A binder for this site has to solve two chemical problems at once. The surface offers apolar side chains from helices and strands, which favor close, greasy contact, but acidic and amide side chains lie among them and lose water when covered, so they need polar or charged partners. The target was the hydrogenase maturation factor HypA, a protein that helps supply nickel to hydrogenase enzymes, and the binder was a nanobody. Structures and binding outcomes alike were estimated by computation, and none has been measured.

The target sequence was: MHEMSIAIEIVHQAERIAREHQASRVDEIEVEVGVMQQVVHEALHLAFEAAVEQTWLQGVKLRITEEPLAAICDDCQNTFTPQIDCFVCPRCGQANARITAGDQILLKSMVCQTPEETAES

The starting nanobody was: QVQLVESGGALVQPGGSLRLSCAASGFTVSYNSMRWYRQAPGKEREWVAGMLGFYGITSYEDSVKGRFTISRDDARNTVYLQMNSLKPEDTAVYYCNVQYLGNYWGQGTQVTVSS

Predicted structure:
């Protein structure tokens, strides 16, 4: 369910971006997944294959990369890599940290082809 | 399909309280950082509060600390903003936000604190 929701949204964003750039084909989509998303990569690949089936995006390559956690302690300004279940600052022992990386899921890049590049040259 | 729907905005007197709701669909609230923003007339939209990912670490803009509380109900896939000790300067349209491949906003809910 979580991975299927992500896959559906990847298709939605890829279609939007492809329209904005008048792309005739999308060859590759790179998605960066923060570890806080707790995504099973194999499940996301399967969900994505299902989501693009019978669409014009069928056959597009999905590349998934993972972003590790990063945090900064608001009490002592120490930057550290927390464990997913432990946000205690290793320097001062306080649990007052902000996550600065690893909590999002981003469409990092798309490789597209446009007919306008070929038709107008 | 990602959607955010805010509700609970109203007219209140100074010192009053309101609870805003942000009902989310198309993604799981508990896996994502959820944020509240507000926009007063003639001003830019400003961040108010955030709740970070699975463990629910909260943060607040300085002017609302101690008065506002962000929370969530995972079973209802909903985020809340409890606003206490409201002041006229809290008057704004309040927006829920998530970065989930795209950047998504709700339609906003109007909070008016009459002096």

Both chains are numbered sequentially as shown, not by an antibody scheme. The target's apolar residues here include Ile6, Ile10, Val31, Ile99, Ile105, Leu106 and Leu107, with Glu9, Asp85, Asp103, Gln13 and Gln37 among them. In the starting model, CDR3 of the nanobody covered much of the apolar surface, chiefly through Leu101, while CDR1 and CDR2 reached the surrounding loops and the end of a helix.

The first candidate combined Y31R and N32G in CDR1 with G102W in CDR3. In the starting design, binder Tyr31 packed against target His2 and Gln38 and hydrogen-bonded to Gln37 through its backbone. Asn32 also hydrogen-bonded to Gln37, and Gly102 only grazed Glu9 and Gln13. The candidate was a far poorer predicted binder, and the starting design remained the running best. No reliable placement emerged, so the new contacts cannot be read. Glycine has no side chain with which to replace the Asn32 hydrogen bond, which may have contributed, but the three changes cannot be separated.

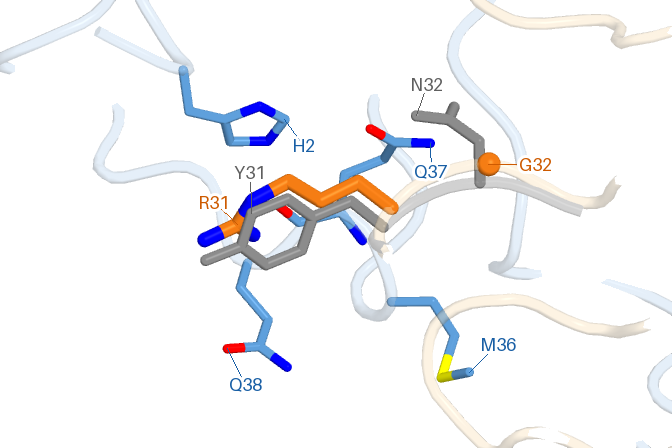
Close-up of Y31R and N32G laid onto the earlier design's pose, with old side chains in gray, new ones in orange, and target residues His2, Met36, Gln37 and Gln38 in blue. Dashes in these pictures mark polar contacts in a single prediction; the description keeps to bonds found in a majority of the models.

The next candidate carried a single CDR3 change, Y100L. Binder Tyr100 packed on target Ile6, Glu9 and Ile105, and its side chain hydrogen-bonded to the backbone of Ile6. With leucine there, the candidate was a poorer predicted binder and was not carried forward. Its pose was too uncertain to show what leucine touched. Leucine is apolar but lacks the aromatic ring, and that loss is a likely reason.

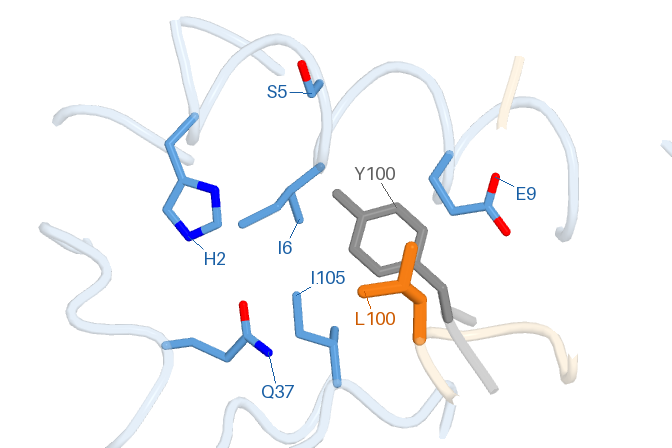
Close-up of Y100L beside target residues His2, Ser5, Ile6, Glu9, Gln37 and Ile105.

N32F in CDR1, Y55G in CDR2 and G102E in CDR3 were then tried together. Asn32 supplied its hydrogen bond to target Gln37, Tyr55 packed on Ile84 and Asp85, and Gly102 lay at the edge of Glu9 and Gln13. As a predicted binder this candidate was about level with the running best, which was kept. Phe32 packed on His2, Gln37 and Ile105, Gly55 made no steady contact, and Glu102 formed a salt bridge with target Arg16. Binder Arg35 also gained a salt bridge with Asp103, while Tyr100 lost its hydrogen bond to Ile6 and Leu101 its packing on Leu106. Gains and losses may have roughly cancelled.

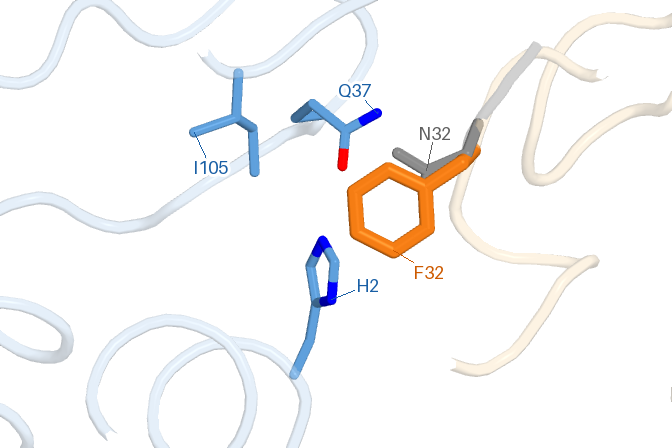
Close-up of N32F beside target residues His2, Gln37 and Ile105.

F54A in CDR2 was paired with Y100Q in CDR3. Phe54 made only slight contact with target Met36 and Gln38, whereas Tyr100 held the contacts with Ile6, Glu9 and Ile105 described above. The pair made a far poorer predicted binder, and the running best stood. The model gave no dependable pose. Both changes removed an aromatic ring, and glutamine is also more polar than the apolar part of this surface would favor; either could have contributed.

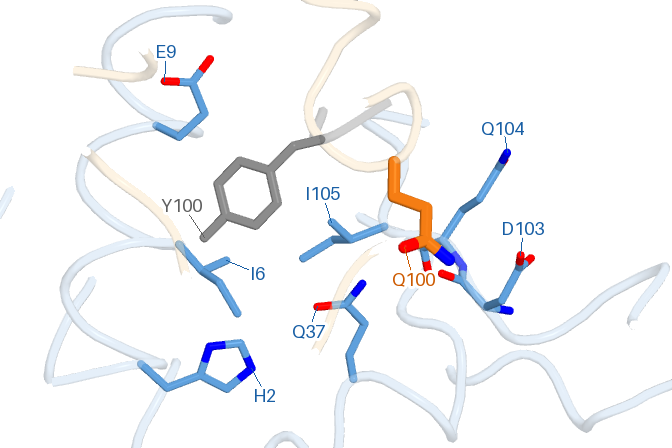
Close-up of Y100Q laid onto the earlier design's pose, with target residues His2, Ile6, Glu9, Gln37, Asp103, Gln104 and Ile105.

The following candidate joined I57T in CDR2 to Y104L in CDR3. Binder Ile57 packed on target Phe87, and Tyr104 packed on Glu9 while hydrogen-bonding to Glu9 and Gln13. Together the changes gave a poorer predicted binder, so neither was retained. The new contacts could not be assigned with confidence. Leucine's side chain cannot hydrogen-bond to Glu9 or Gln13, which is one plausible cost, though the share due to I57T is unknown.

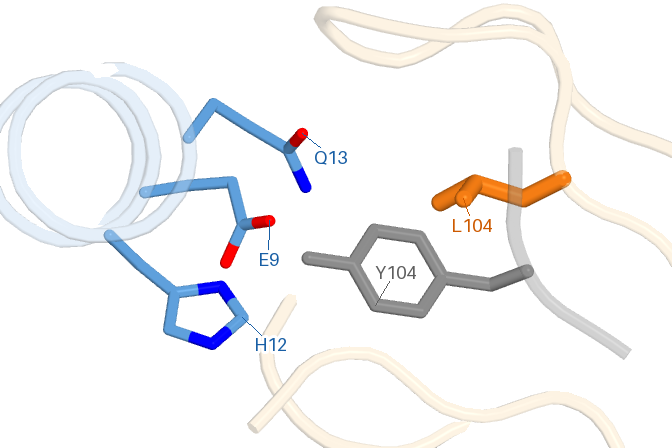
Close-up of Y104L beside target residues Glu9, His12 and Gln13.

I57L, L101A and G102Q came next. Ile57 still packed on target Phe87 and Gly102 still skimmed Glu9 and Gln13. Leu101, in CDR3, packed on Glu9, Ile10, Val31, Ile105, Leu106 and Leu107, and its backbone hydrogen-bonded to that of Ile105. This was a much poorer predicted binder, and the running best was again unchanged. No trustworthy arrangement was found. Alanine is far too small to fill the space of Leu101, probably a substantial loss, but the other two changes may have added to it.

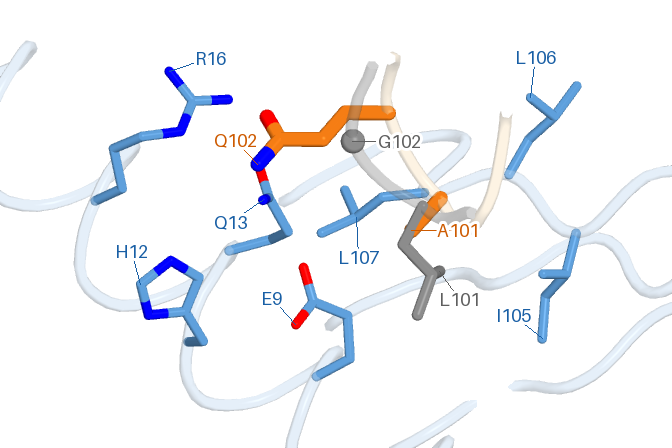
Close-up of L101A and G102Q laid onto the earlier design's pose, with target residues Glu9, His12, Gln13, Arg16, Ile105, Leu106 and Leu107.

Another candidate combined T28V in CDR1, L52P in CDR2 and L101F in CDR3. Thr28 had no steady contact, Leu52 packed on target Ile99 and Asp103, and Leu101 had the broad apolar contacts just listed. The result was a far better predicted binder, and all three changes passed into the running best. The nanobody's pose shifted. Phe101 packed on Ile6, Glu9, Ile10, Gln13 and Ile105 and kept the backbone pairing with Ile105; Pro52 packed on Phe87 and Ile99; Val28 still made no steady contact. Binder Ser33 now packed on Asp103, and Arg35 formed a salt bridge with it. The larger aromatic side chain at 101 is a reasonable explanation, but the changes were not tested apart.

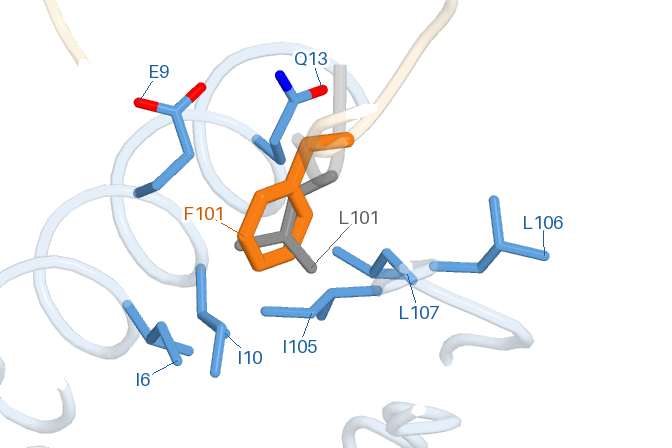
Close-up of L101F beside target residues Ile6, Glu9, Ile10, Gln13, Ile105, Leu106 and Leu107.

On this new background, Y31W, F54S and Y100R were introduced in CDR1, CDR2 and CDR3. Tyr31 now packed on target His2, Phe54 on Met36, Gln37 and Gln38, and Tyr100 on Ile105. The candidate proved a far poorer predicted binder and was set aside. Its interface could not be modelled with confidence. Arginine would place a charge where Tyr100 had met apolar Ile105, a likely mismatch, although the loss cannot be assigned to that change alone.

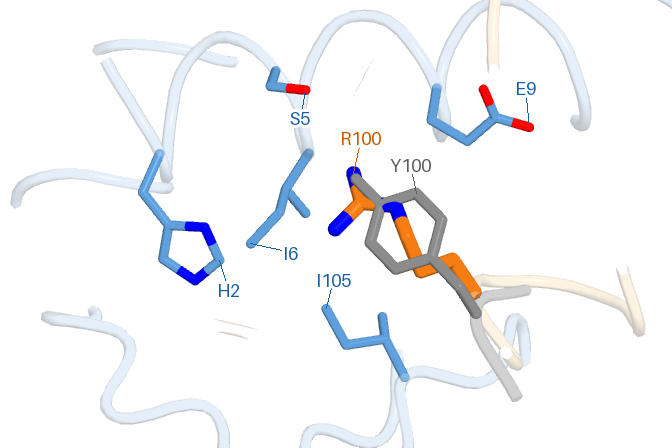
Close-up of Y100R beside target residues His2, Ser5, Ile6, Glu9 and Ile105.

Two CDR3 changes, Y100F and Y104K, were then made together. Tyr100 packed on target Ile105, while Tyr104 had only marginal contact with Gln13. The candidate was a better predicted binder and became the running best. Phe100 packed on Ile6, Glu9 and Ile105, and Phe101 gained contact with Val31. Lys104 just reached Glu9 and Gln13. Elsewhere, the salt bridge between binder Lys65 and target Asp75 was lost. Phenylalanine keeps the ring of tyrosine but is less polar, which plausibly suits the two isoleucines; the contribution of Y104K remains unresolved.

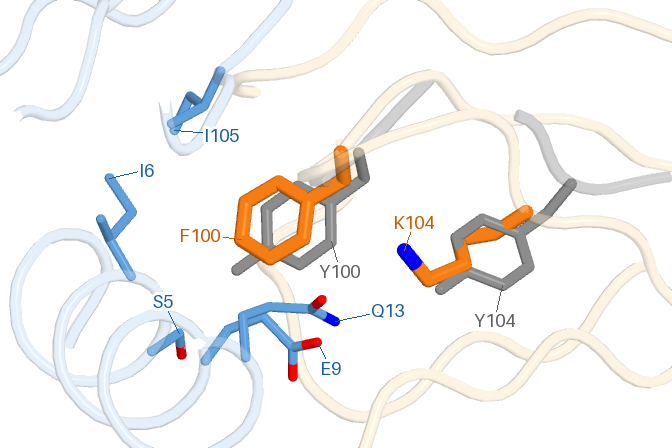
Close-up of Y100F and Y104K beside target residues Ser5, Ile6, Glu9, Gln13 and Ile105.

V28T in CDR1 was tested with G56Y in CDR2. Val28 by this stage packed on target His2, and Gly56 made no steady contact. This was a poorer predicted binder, so Val28 and Gly56 were kept. Neither Thr28 nor Tyr56 made steady contact, although Phe54 gained packing on Gln37. Threonine is more polar than valine, which may explain the lost packing on His2, but an effect of G56Y cannot be excluded.

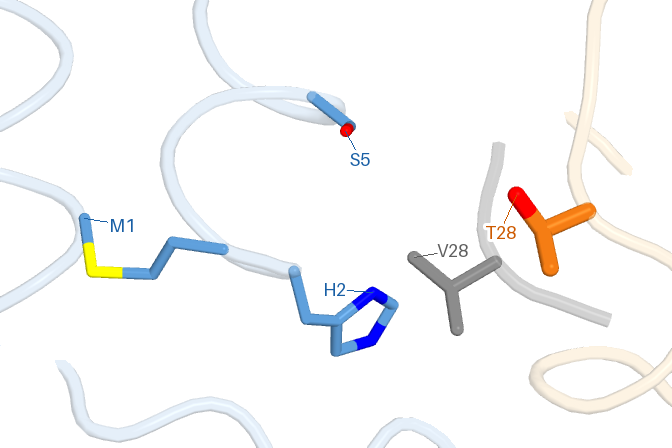
Close-up of V28T beside target residues Met1, His2 and Ser5.

A single CDR2 change, P52L, restored the starting residue at that position. Pro52 packed on target Ile99. The candidate was a better predicted binder, and it replaced the running best. Because nothing else changed, the gain belongs to leucine in this background. Leu52 still packed on Ile99, while binder Ile57 gained contact with Asp85 and Ser59 lost contact with Arg98. These modest shifts do not clearly account for the improvement.

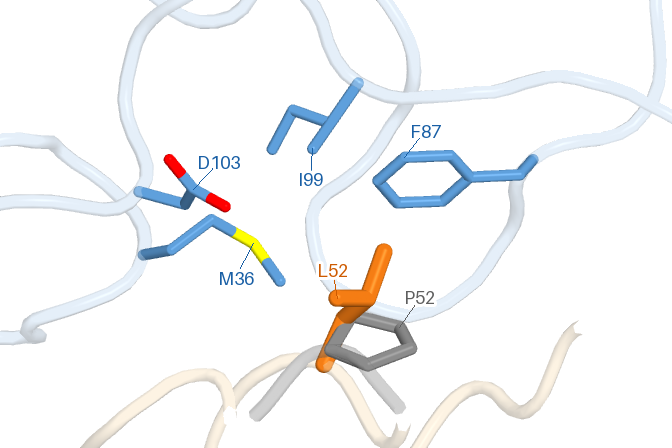
Close-up of P52L beside target residues Met36, Phe87, Ile99 and Asp103.

S33R was also made alone, in CDR1. Ser33 hydrogen-bonded to target Asp103 and packed on it, beside the salt bridge from binder Arg35 to the same aspartate. The candidate was a poorer predicted binder, and serine was retained. Arg33 did form a salt bridge with Asp103 and a hydrogen bond to the backbone of Ile99, but Arg35 lost its own salt bridge. The likely reason is that one charge pairing merely replaced another, with a much bulkier side chain at 33.

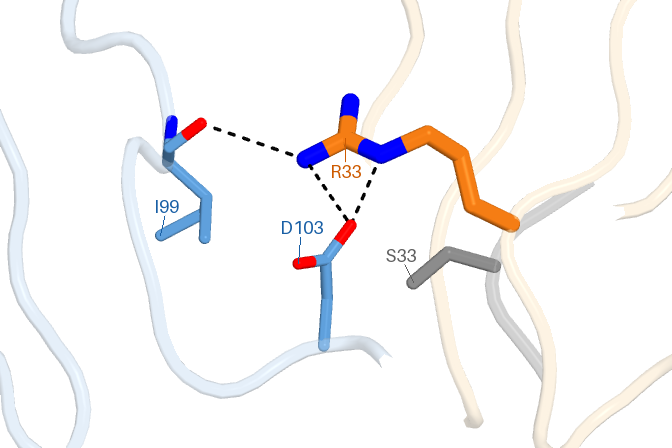
Close-up of S33R beside target residues Ile99 and Asp103.

The next set comprised I57T in CDR2 with F100V and F101I in CDR3. Ile57 packed on target Asp85 and Phe87, and Phe100 on Ile6, Glu9 and Ile105. Phe101 packed on Ile6, Glu9, Ile10, Gln13, Val31, Ile105, Leu106 and Leu107, with its backbone paired to Ile105. The combination was a far poorer predicted binder and left the running best in place. No contacts could be assigned reliably. Valine and isoleucine are apolar but smaller and not aromatic, so lost ring contact is a likely factor, with I57T a possible contributor.

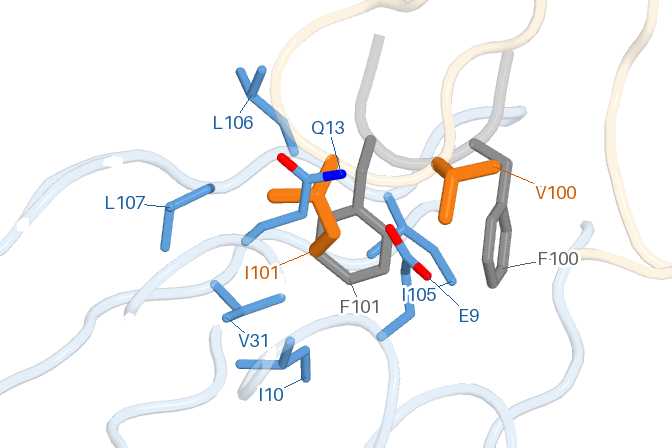
Close-up of F101I and F100V beside target residues Glu9, Ile10, Gln13, Val31, Ile105, Leu106 and Leu107.

S33L, F54Y and I57V altered CDR1 and CDR2 together. Ser33 contacted target Asp103 by hydrogen bonding and packing, Phe54 lightly touched Gln38, and Ile57 packed on Asp85 and Phe87. The outcome was a much poorer predicted binder, and no change was adopted. Leu33 still packed on Asp103 but lost the hydrogen bond, Tyr54 kept its slight contact, and Val57 kept Phe87 but not Asp85. An apolar leucine beside a charged aspartate is a plausible fault, though not an isolated one.

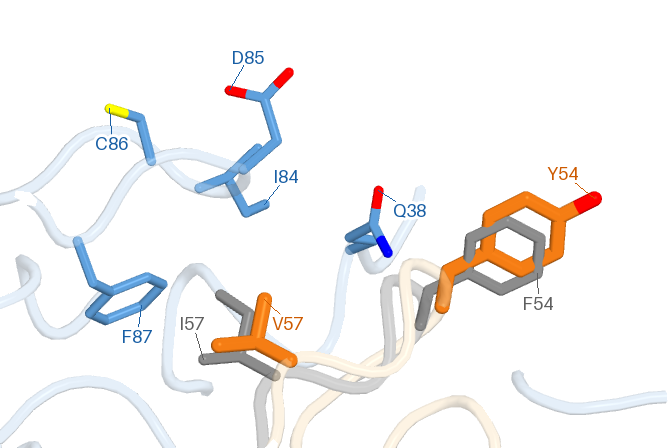
Close-up of I57V and F54Y beside target residues Gln38, Ile84, Asp85, Cys86 and Phe87.

N32T and R35Y in CDR1 were joined by Q99L in CDR3. Asn32 hydrogen-bonded to target Gln37, Arg35 formed the salt bridge with Asp103, and Gln99 packed on Gln104. With all three replaced, the candidate was a far poorer predicted binder, and the running best was retained. The predicted pose was too unsure to interpret. Tyrosine carries no positive charge to pair with Asp103, a probable cost, but the other two changes could matter as well.

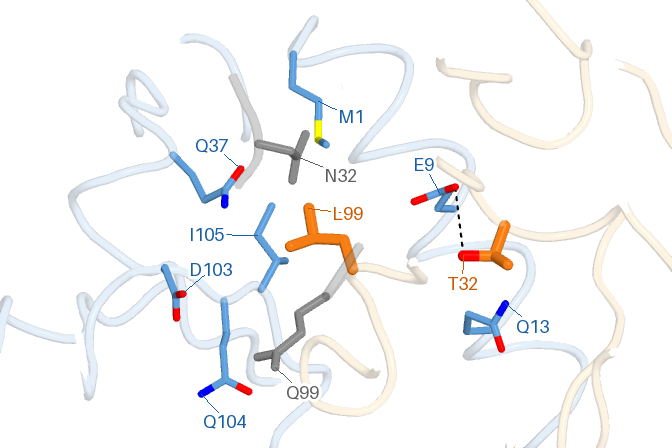
Close-up of Q99L and N32T beside target residues Met1, Glu9, Gln13, Gln37, Asp103, Gln104 and Ile105.

I57V was then paired with F101M. Ile57 packed on target Asp85 and Phe87, and Phe101 held its wide set of apolar contacts. This too was a far poorer predicted binder, and Phe101 and Ile57 stayed. Val57 kept both contacts. Met101 kept the backbone pairing with Ile105 but lost Ile6, Val31 and Leu106, and Ser33 no longer touched Asp103. A new salt bridge from Lys104 to Glu9 did not compensate. Methionine's lack of an aromatic ring may explain part of the loss.

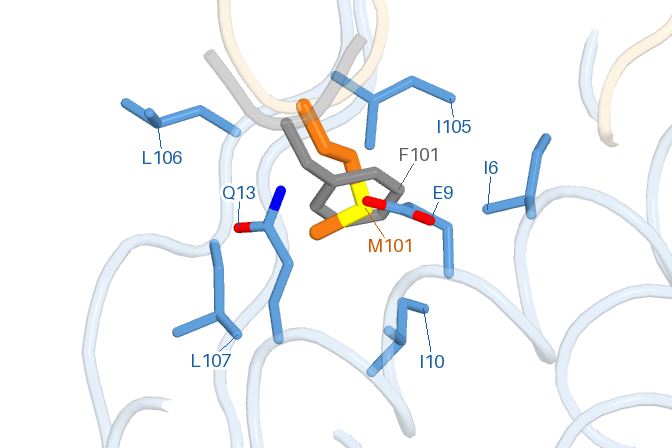
Close-up of F101M beside target residues Ile6, Glu9, Ile10, Gln13, Ile105, Leu106 and Leu107.

A further candidate carried G26M in CDR1, F54G in CDR2 and F100V in CDR3. Gly26 was at the margin of target Ser5, Phe54 was similarly peripheral to Gln38, and Phe100 packed on Ile6, Glu9 and Ile105. It was a far poorer predicted binder, and the running best did not change. The placement was again unreliable. Valine offers less apolar surface than phenylalanine at 100, a likely contribution that cannot be separated from the others.

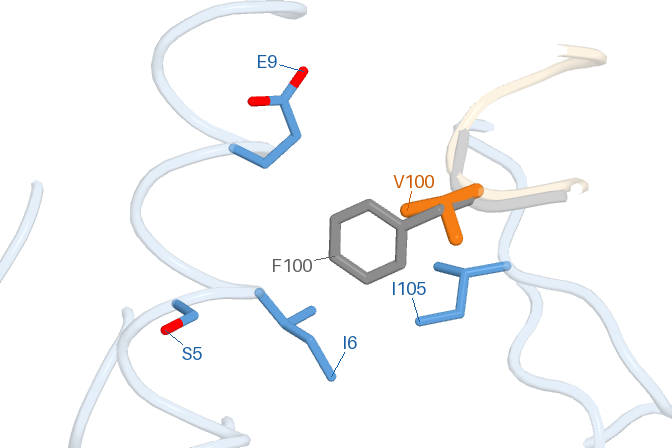
Close-up of F100V beside target residues Ser5, Ile6, Glu9 and Ile105.

F27Y in CDR1 was combined with G53E and I57V in CDR2. Phe27 had slight contact with target Ser5, Gly53 with Met36, and Ile57 packed on Asp85 and Phe87. The candidate was a far poorer predicted binder and was not adopted. It had no confident model from which to read new contacts. Glutamate would bring a negative charge close to apolar Met36, a possible penalty, but the cause remains open among the three changes.

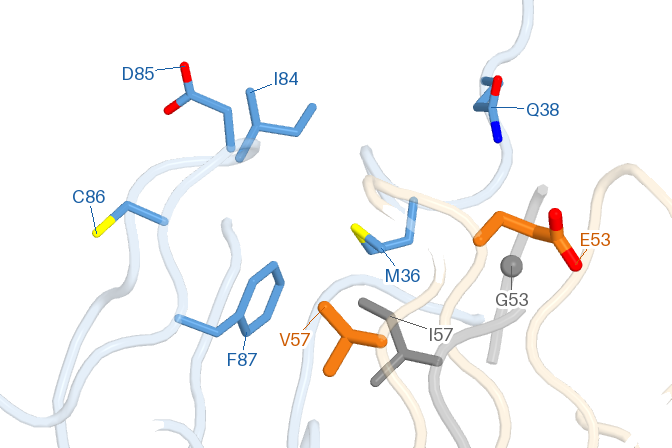
Close-up of I57V and G53E beside target residues Met36, Gln38, Ile84, Asp85, Cys86 and Phe87.

The overall best was therefore the candidate completed by P52L. It differed from the starting nanobody by T28V, Y100F, L101F and Y104K, and was a far better predicted binder than that design.

The final nanobody was: QVQLVESGGALVQPGGSLRLSCAASGFVVSYNSMRWYRQAPGKEREWVAGMLGFYGITSYEDSVKGRFTISRDDARNTVYLQMNSLKPEDTAVYYCNVQFFGNKWGQGTQVTVSS

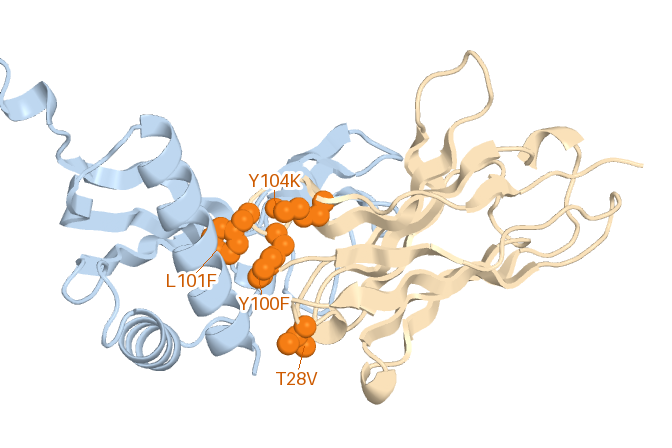
The whole final complex, with the target in pale blue, the binder in pale orange, and the side chains that differ from the start as orange spheres.

For this target, the predictions favor an interface centered on two aromatic CDR3 residues. Binder position 101 appears to need a large aromatic side chain over Ile10, Ile105 and their apolar neighbors: phenylalanine appeared in the strongest designs, while alanine, isoleucine and methionine all appeared in much poorer ones, always alongside other changes. Position 100 also favors an aromatic residue, against Ile6 and Ile105. Leucine alone was poorer than tyrosine there, and candidates with glutamine, arginine or valine fared badly in combination.

Around that center, the predictions favor polar and charged partners for the target's polar residues. A small serine at 33 and an arginine at 35 together serve Asp103; arginine at 33 was worse on its own, and leucine there was part of a much poorer candidate. Asn32 can hydrogen-bond to Gln37, although phenylalanine was tolerated within one mixed set. Leucine at 52 was preferred to proline over Ile99 in the final background. Valine at 28 and isoleucine at 57 are reasonable choices for apolar contact with His2 and Phe87, but the evidence for both comes from combined changes. Lysine at 104 was compatible with improvement, without proof that it caused any.

What the predictions advise against is shrinking or removing the rings at 100 and 101, placing charge at 100, or crowding Ser33. Replacing Tyr31, Arg35 or Phe54 also carries risk, since every candidate that did so was much poorer, though none tested those positions alone.